# Substitutions in a minibinder against a sigma-70 ECF-like protein

A tryptophan, set in a helix between a histidine and a leucine, is the most distinctive residue of this site on the RNA polymerase sigma-70 ECF-like HTH domain-containing protein of Rhizocola hellebori. The binder is a helical miniprotein of 85 residues. All structures and binding effects described here are predicted by computation, and none is measured in the laboratory.

Target sequence: MAQPNTGQSAVTQTARAVRSQAVQAAFDTFYLENYRVLAAFAFSRGGISWPEAEEVTAAAMLDVDKRWETIGHPLAYARKAVKSHIAALFRDSTRGLEVLLQEDEGEVDELVGVDDSGLALVELKEWLLSRWDVLTPAMGQVIRGLVFGGMTVDEMSKNFRKNEAAIRKQLSLARARLHEAWLLDHDSVGLEERREGRG

Starting binder sequence: SDKIRKKVIKEFRKILKKELKRLKKVRKDRDGDDAEDDIKDLKRDLKKYLKQFKKQAKNTKPKDLRKLLKEGKRQLIIPRAISLL

A model of the two together, with the target as the first chain:
Amino acid sequence: MAQPNTGQSAVTQTARAVRSQAVQAAFDTFYLENYRVLAAFAFSRGGISWPEAEEVTAAAMLDVDKRWETIGHPLAYARKAVKSHIAALFRDSTRGLEVLLQEDEGEVDELVGVDDSGLALVELKEWLLSRWDVLTPAMGQVIRGLVFGGMTVDEMSKNFRKNEAAIRKQLSLARARLHEAWLLDHDSVGLEERREGRG
Amino acid sequence: SDKIRKKVIKEFRKILKKELKRLKKVRKDRDGDDAEDDIKDLKRDLKKYLKQFKKQAKNTKPKDLRKLLKEGKRQLIIPRAISLL
Repeated sequence: MAQPNTGQSAVTQTARAVRSQAVQAAFDTFYLENYRVLAAFAFSRGGISWPEAEEVTAAAMLDVDKRWETIGHPLAYARKAVKSHIAALFRDSTRGLEVLLQEDEGEVDELVGVDDSGLALVELKEWLLSRWDVLTPAMGQVIRGLVFGGMTVDEMSKNFRKNEAAIRKQLSLARARLHEAWLLDHDSVGLEERREGRG
Repeated sequence: SDKIRKKVIKEFRKILKKELKRLKKVRKDRDGDDAEDDIKDLKRDLKKYLKQFKKQAKNTKPKDLRKLLKEGKRQLIIPRAISLL
């Protein structure tokens, strides 16, 4: 037969060789198109660093990979896998996990299609780059480390040779400047009507 | 008119209170007692968004106030992300 050795051999060979180039390309495309959004989703739930968000995203993508051909809605599956891996991460680190999961899951589940969390982080990165001029060099160093370099406060403290209090101070100052810049950029509804009417 | 404007502002204030409660909890769980200064900053920053919304509501025709509220909710997405830095 096409299975003269074993029927299990044909199934095993299918499992190992099923990743035809087309199937592999489809998963690779899903990975490339959704990695950033999924990592942003993980990060936006709070309580984890960007490197931790990338770790749980990679783990979730492995779960999707293993089951690629049986999953009906890969992104939805991946989001659930991310939540599971965040839970596992907090279980290992004994952080306050239940508060983070209960609050976000309740609101996310009820607001089907509240899909803006991952988009918000992508938009934040793009907006930060467009408004980098509002940050001092010291603020820029810590924002770059945190947001773009995926560093924790502890890692920044060691790499920049500043104690954690100094790092937190720069983050606080940066947040204040970023909030002010955002408010100025979006103080336009009433002012915009006024400008349009007067030129 | 004024009744609708007050209702819209009250609703936005409720949204901000909900965000404040959530973000305070995240900060306390992450940083413990070291979060107190960041929580004060968070309160201060969210009050600025309320103040701005009140100004916008003042300058918005009554027929457009519900649209303003919807846009105000959407515009909080990035401020929430900034607050999590």

In the starting model, the binder's second and third helices meet around that tryptophan, target Trp182, and its neighbors His179 and Leu183. The binder's first helix reaches the target's Arg168 and an acidic loop. Each trial is compared with the parent sequence, meaning the best design up to that point.

## 1. p.Tyr49Arg

Carrying p.Tyr49Arg, the binder is predicted to bind far worse than the parent sequence. Tyr49, in the binder's second helix, hydrogen-bonds to target His179 and packs against His179, Trp182 and Leu183. The arginine variant yields no reliable model of the complex. A flexible, charged chain is probably a poor replacement for a flat ring on this largely nonpolar patch.

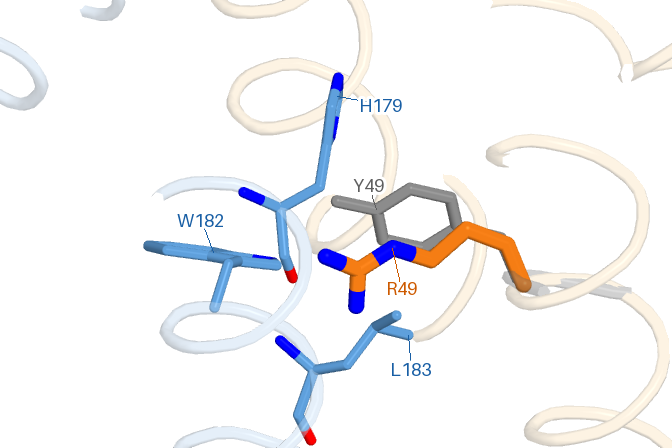
p.Tyr49Arg overlaid on the parent's pose near target His179, Trp182 and Leu183, with the old side chain gray, the new one orange and target residues blue. Here and below, any dashes link polar atoms that lie close in one sampled model; the text goes by what most predictions agree on, which may be fewer bonds.

## 2. p.Ile77Val

When p.Ile77Val is evaluated for its effect on binding, the prediction is neutral. Ile77, in the binder's third helix, rests against target Ala120. Valine keeps that contact and also meets target Leu111 and Val112. Either branched hydrophobic residue appears adequate here, and the parent sequence is kept.

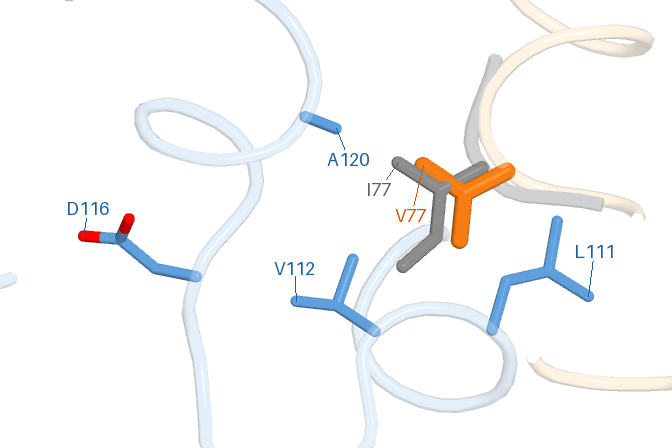
p.Ile77Val with target Leu111, Val112, Asp116 and Ala120.

## 3. p.Tyr49Met

For the p.Tyr49Met variant, predicted binding is much weaker than that of the parent sequence. No dependable pose emerges to replace the one in which binder Tyr49 covers target His179, Trp182 and Leu183. Methionine is nonpolar but lacks both ring and hydroxyl, suggesting that hydrophobicity alone is not enough.

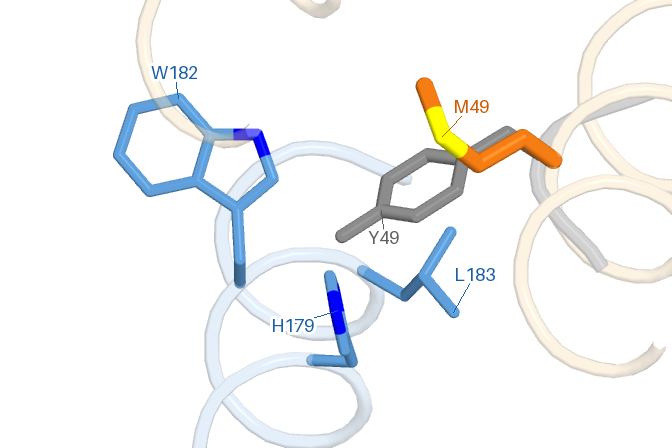
p.Tyr49Met superimposed on the parent's pose beside target His179, Trp182 and Leu183.

## 4. p.Gln52Leu

With p.Gln52Leu, the binder is expected to bind much like the parent sequence. Gln52, in the binder's second helix, packs against target Leu183 and hydrogen-bonds to its backbone. Leucine gives up the bond but touches Leu183, His186 and Asp187, so broader packing may offset the loss. Target Asp109 also gains a salt bridge with binder Arg22 and a like-charged neighbor in binder Glu19. Gln52 stays.

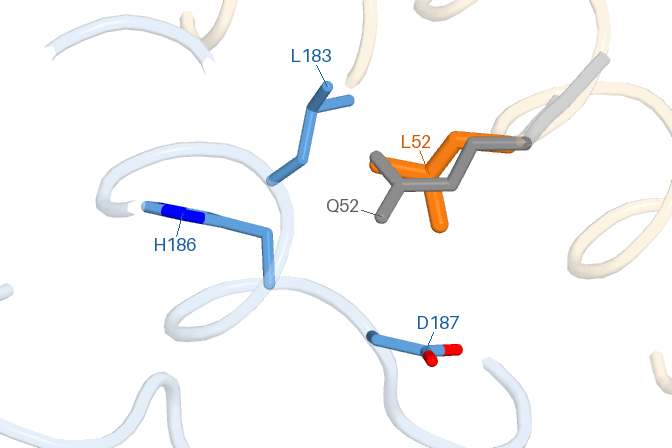
p.Gln52Leu with target Leu183, His186 and Asp187.

## 5. p.Ile78Glu

The computed effect of p.Ile78Glu on binding is strongly unfavorable. Ile78, in the binder's third helix, nestles among target Ala120, Glu123, Leu124 and Trp182, and the glutamate variant cannot be placed with confidence. A carboxylate here would probably lose its surrounding water and face the negative charge of Glu123.

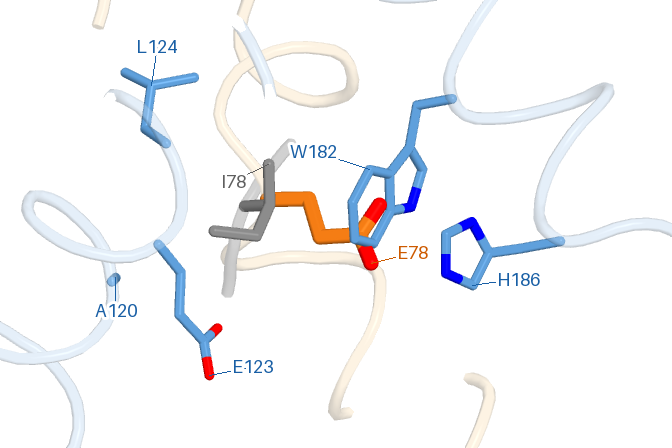
p.Ile78Glu laid onto the parent's pose among target Ala120, Glu123, Leu124, Trp182 and His186.

## 6. p.Ala81Lys

The p.Ala81Lys variant has stronger predicted binding than the parent sequence. Ala81, in the binder's third helix, touches only target Leu124. Lysine reaches Ala120 as well, and the binder shifts on the target. Its long hydrocarbon stem plausibly adds packing, while its positive tip may suit the acidic surroundings, although it forms no salt bridge in this model. This variant becomes the parent sequence.

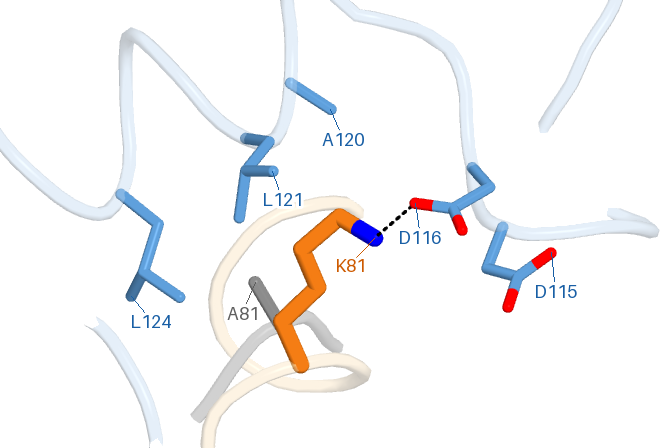
p.Ala81Lys with target Asp115, Asp116, Ala120, Leu121 and Leu124.

## 7. p.Tyr49Leu

Bearing p.Tyr49Leu, the binder is predicted to bind worse than the parent sequence. Leucine holds on to target Trp182 but loses the tyrosine's contacts with His179 and Leu183. The pose moves, and binder Gln52 and Gln56 lose their hydrogen bonds to the target backbone. New contacts, including a salt bridge from binder Arg44 to target Glu180, do not compensate. Leucine seems to fill only part of the ring's role.

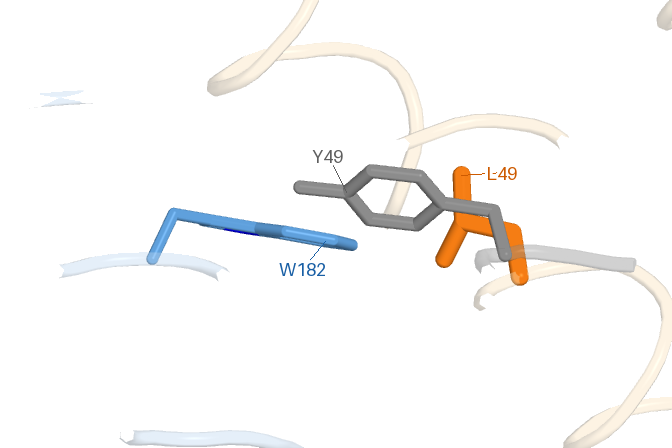
p.Tyr49Leu beside target Trp182, with the parent binder overlaid on the new pose.

## 8. p.Arg74Leu

Evaluation of p.Arg74Leu predicts a strongly unfavorable effect on binding. Arg74, in the binder's third helix, has no persistent contact with the target, yet the leucine variant lacks a credible pose. The contacts do not explain this. The arginine might offer longer-range attraction to the target's acidic loop or support the binder's own fold.

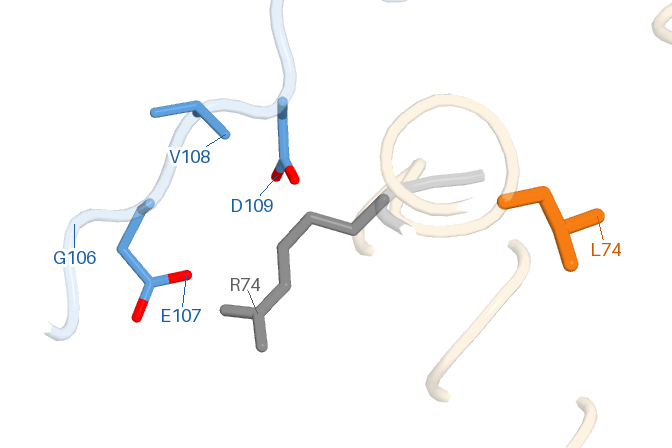
p.Arg74Leu laid onto the parent's pose near target Gly106, Glu107, Val108 and Asp109.

## 9. p.Tyr49Gly

Binding of the p.Tyr49Gly variant is computed to be far weaker than that of the parent sequence. Glycine removes the whole side chain that meets target His179, Trp182 and Leu183, and the placement of the binder becomes uncertain. The substitution probably leaves a gap in the interface and may also loosen the binder's second helix.

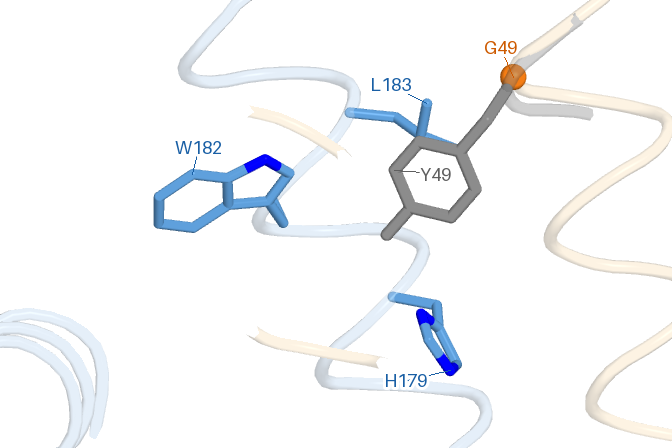
p.Tyr49Gly overlaid on the parent's pose with target His179, Trp182 and Leu183.

## 10. p.Lys28Arg

Carrying p.Lys28Arg, the binder is predicted to bind about as well as the parent sequence. Neither residue makes a lasting target contact from this position in the binder's first helix, although the pose shifts. Exchanging positive side chains away from the target appears to matter little, and Lys28 is retained.

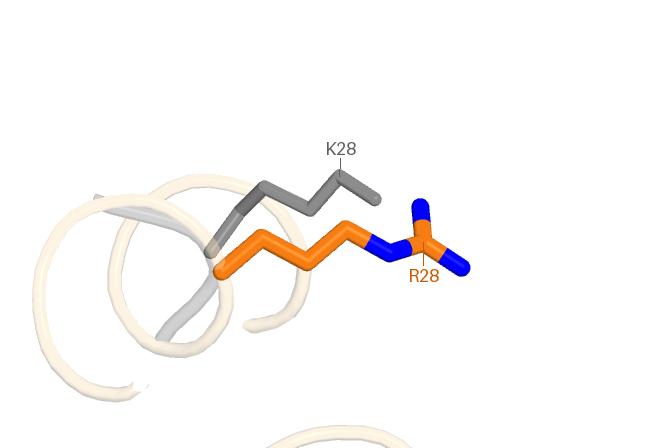
p.Lys28Arg, with no target residue near enough to be drawn.

## 11. p.Pro79Leu

The predicted effect of p.Pro79Leu on binding is highly unfavorable. Pro79, in the binder's third helix, lies against target Trp182. Leucine touches both Trp182 and His179, but the binder moves, and its Tyr49 and Asp45 lose contact with His179. Proline's compact ring and constrained backbone may set a local geometry that leucine cannot reproduce.

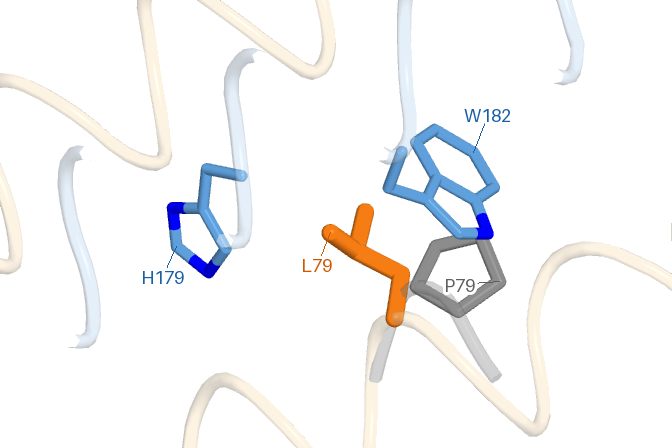
p.Pro79Leu with target His179 and Trp182, the parent binder being superimposed on the new pose.

## 12. p.Asp31Glu

For the p.Asp31Glu variant, modelled binding is stronger than that of the parent sequence. Both residues form a salt bridge from the binder's first helix to target Arg168. The pose adjusts, so that binder Lys18 pairs with target Glu110 and binder Arg22 packs against target Asp109, although binder Glu19 also nears that like-charged aspartate. The extra methylene may let the bridge hold while the helix settles differently. The parent sequence now carries p.Asp31Glu + p.Ala81Lys.

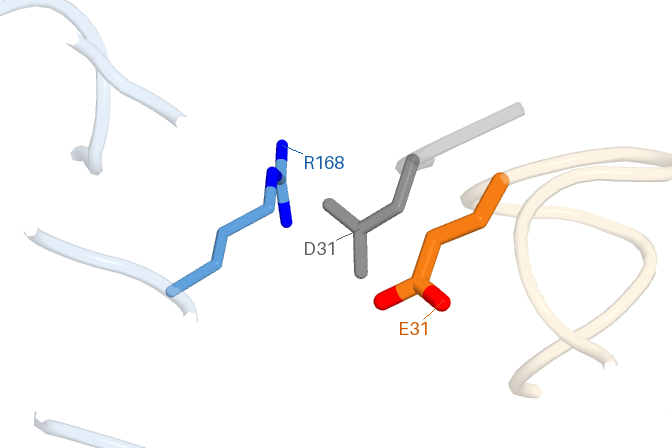
p.Asp31Glu with target Arg168.

## 13. p.Asp45Phe

With p.Asp45Phe, the binder is expected to bind worse than the parent sequence. Asp45, in the binder's second helix, packs against target His179. Phenylalanine extends to Trp182 and Leu183, but the pose changes, bringing some new contacts and parting binder Lys18 and Arg22 from the target's acidic loop. A second ring may crowd the patch that binder Tyr49 already occupies.

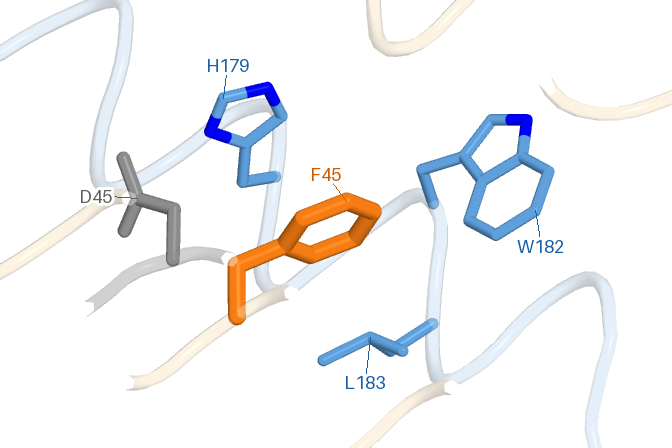
p.Asp45Phe with target His179, Trp182 and Leu183.

## 14. p.Pro79Asp

Assessed for its effect on binding, p.Pro79Asp is predicted to be strongly unfavorable. Binder Pro79 packs on target Trp182, whereas the aspartate variant has no trustworthy pose. A charge against the indole ring is probably costly, but since leucine also fares badly, the loss of proline's shape is the likelier shared cause.

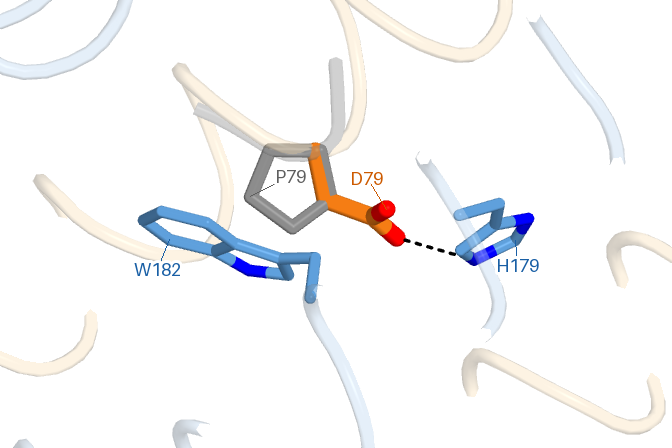
p.Pro79Asp overlaid on the parent's pose beside target His179 and Trp182.

## 15. p.Lys25His

Predicted binding of the p.Lys25His variant is on par with that of the parent sequence. Lys25, in the binder's first helix, only grazes target Asp104, and histidine makes no sustained contact. As the pose shifts, binder Lys18, Glu19 and Arg22 leave target Asp109 and Glu110. These mixed attractions and repulsions seem to contribute little overall, so they may not account for the gain in trial 12. Lys25 stays.

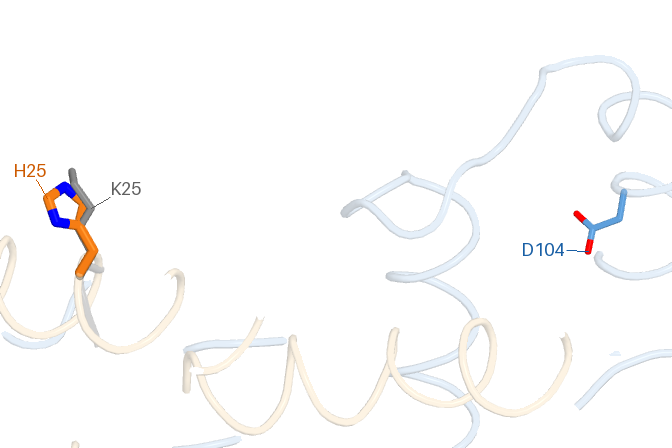
p.Lys25His with target Asp104.

## 16. p.Arg27Gln

Carrying p.Arg27Gln, the binder is computed to bind like the parent sequence. Arg27, in the binder's first helix, sits near the like charge of target Arg175, while glutamine has no stable contact. In the shifted pose, binder Lys81 and Ile82 gain packing, but binder Val26 and Arg80 stop packing on target Glu103, and binder Arg30 loses its hydrogen bond to the backbone of target Leu100. These losses may cancel any relief from repulsion, and the substitution is not carried forward.

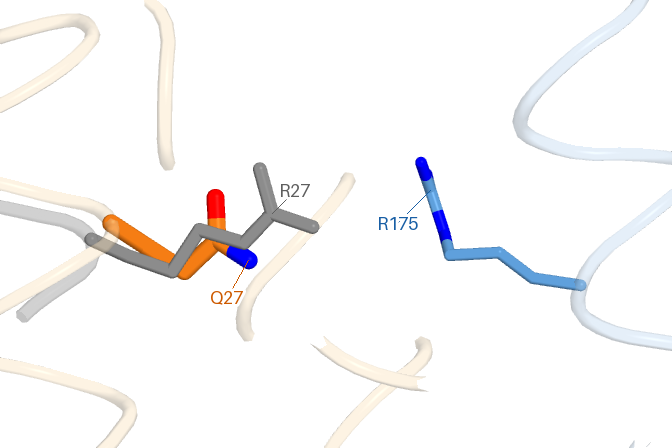
p.Arg27Gln with target Arg175.

## 17. p.Tyr49Arg

Evaluated in the parent sequence carrying p.Asp31Glu + p.Ala81Lys, p.Tyr49Arg has a strongly unfavorable predicted effect on binding. A pose is obtained this time, in which arginine touches target Leu183 but loses the tyrosine's hold on His179 and Trp182. Binder Glu31 trades target Arg168 for Arg175, and binder Asp41 and Gln52 lose their hydrogen bonds to the target. The adopted substitutions evidently do not make the tyrosine dispensable.

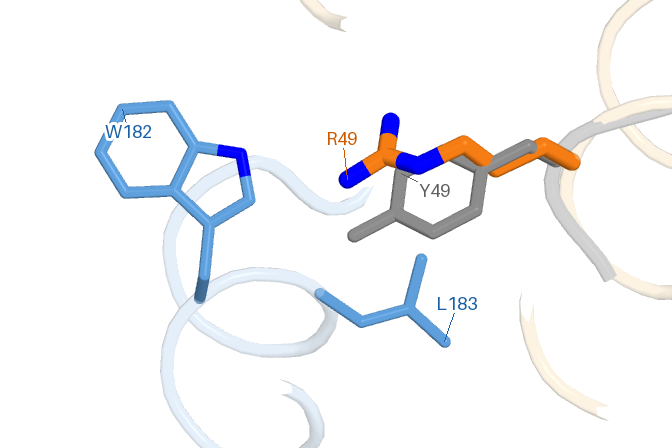
p.Tyr49Arg with target Trp182 and Leu183, the parent binder being laid onto the new pose.

## The resulting design

The best design overall is p.Asp31Glu + p.Ala81Lys. It is predicted to bind better than the starting binder, and its interface is modelled with confidence.

Final binder sequence: SDKIRKKVIKEFRKILKKELKRLKKVRKDREGDDAEDDIKDLKRDLKKYLKQFKKQAKNTKPKDLRKLLKEGKRQLIIPRKISLL

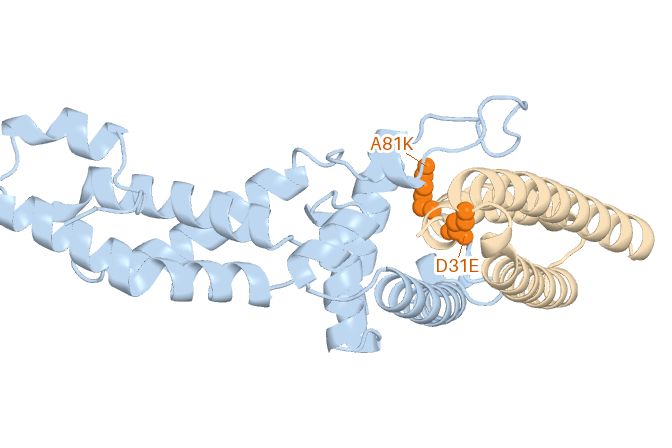
The final complex, with the target pale blue, the binder pale orange and the side chains that differ from the start shown as orange spheres.

## What the target wants from a binder

The predictions favor a closely fitted, largely nonpolar center around target His179, Trp182 and Leu183. Binder position 49 does best with tyrosine, which offers both a ring and a hydrogen bond, and arginine, methionine, leucine and glycine all fall short. Position 79 favors proline against Trp182, and position 78 favors its hydrophobic isoleucine over glutamate. Binder Ile82 and Leu85 extend the packing to target Trp127, Leu178 and Leu146, although neither is varied here.

Around this center, the predictions favor long, charged side chains at two binder positions. Glutamate at 31 pairs with target Arg168. Lysine at 81, in the final model, packs against target Leu101 and Leu124 and forms a salt bridge with Glu103. Binder positions 25, 27, 28, 52 and 77 tolerate the substitutions tried without clear benefit.

The models argue against placing a negative charge at binder position 78 or 79, adding a bulky ring at 45, or exchanging Arg74 for leucine despite its apparent lack of contacts. A side chain that touches more of the target does not necessarily improve predicted binding, particularly when it displaces the existing fit around His179 and Trp182.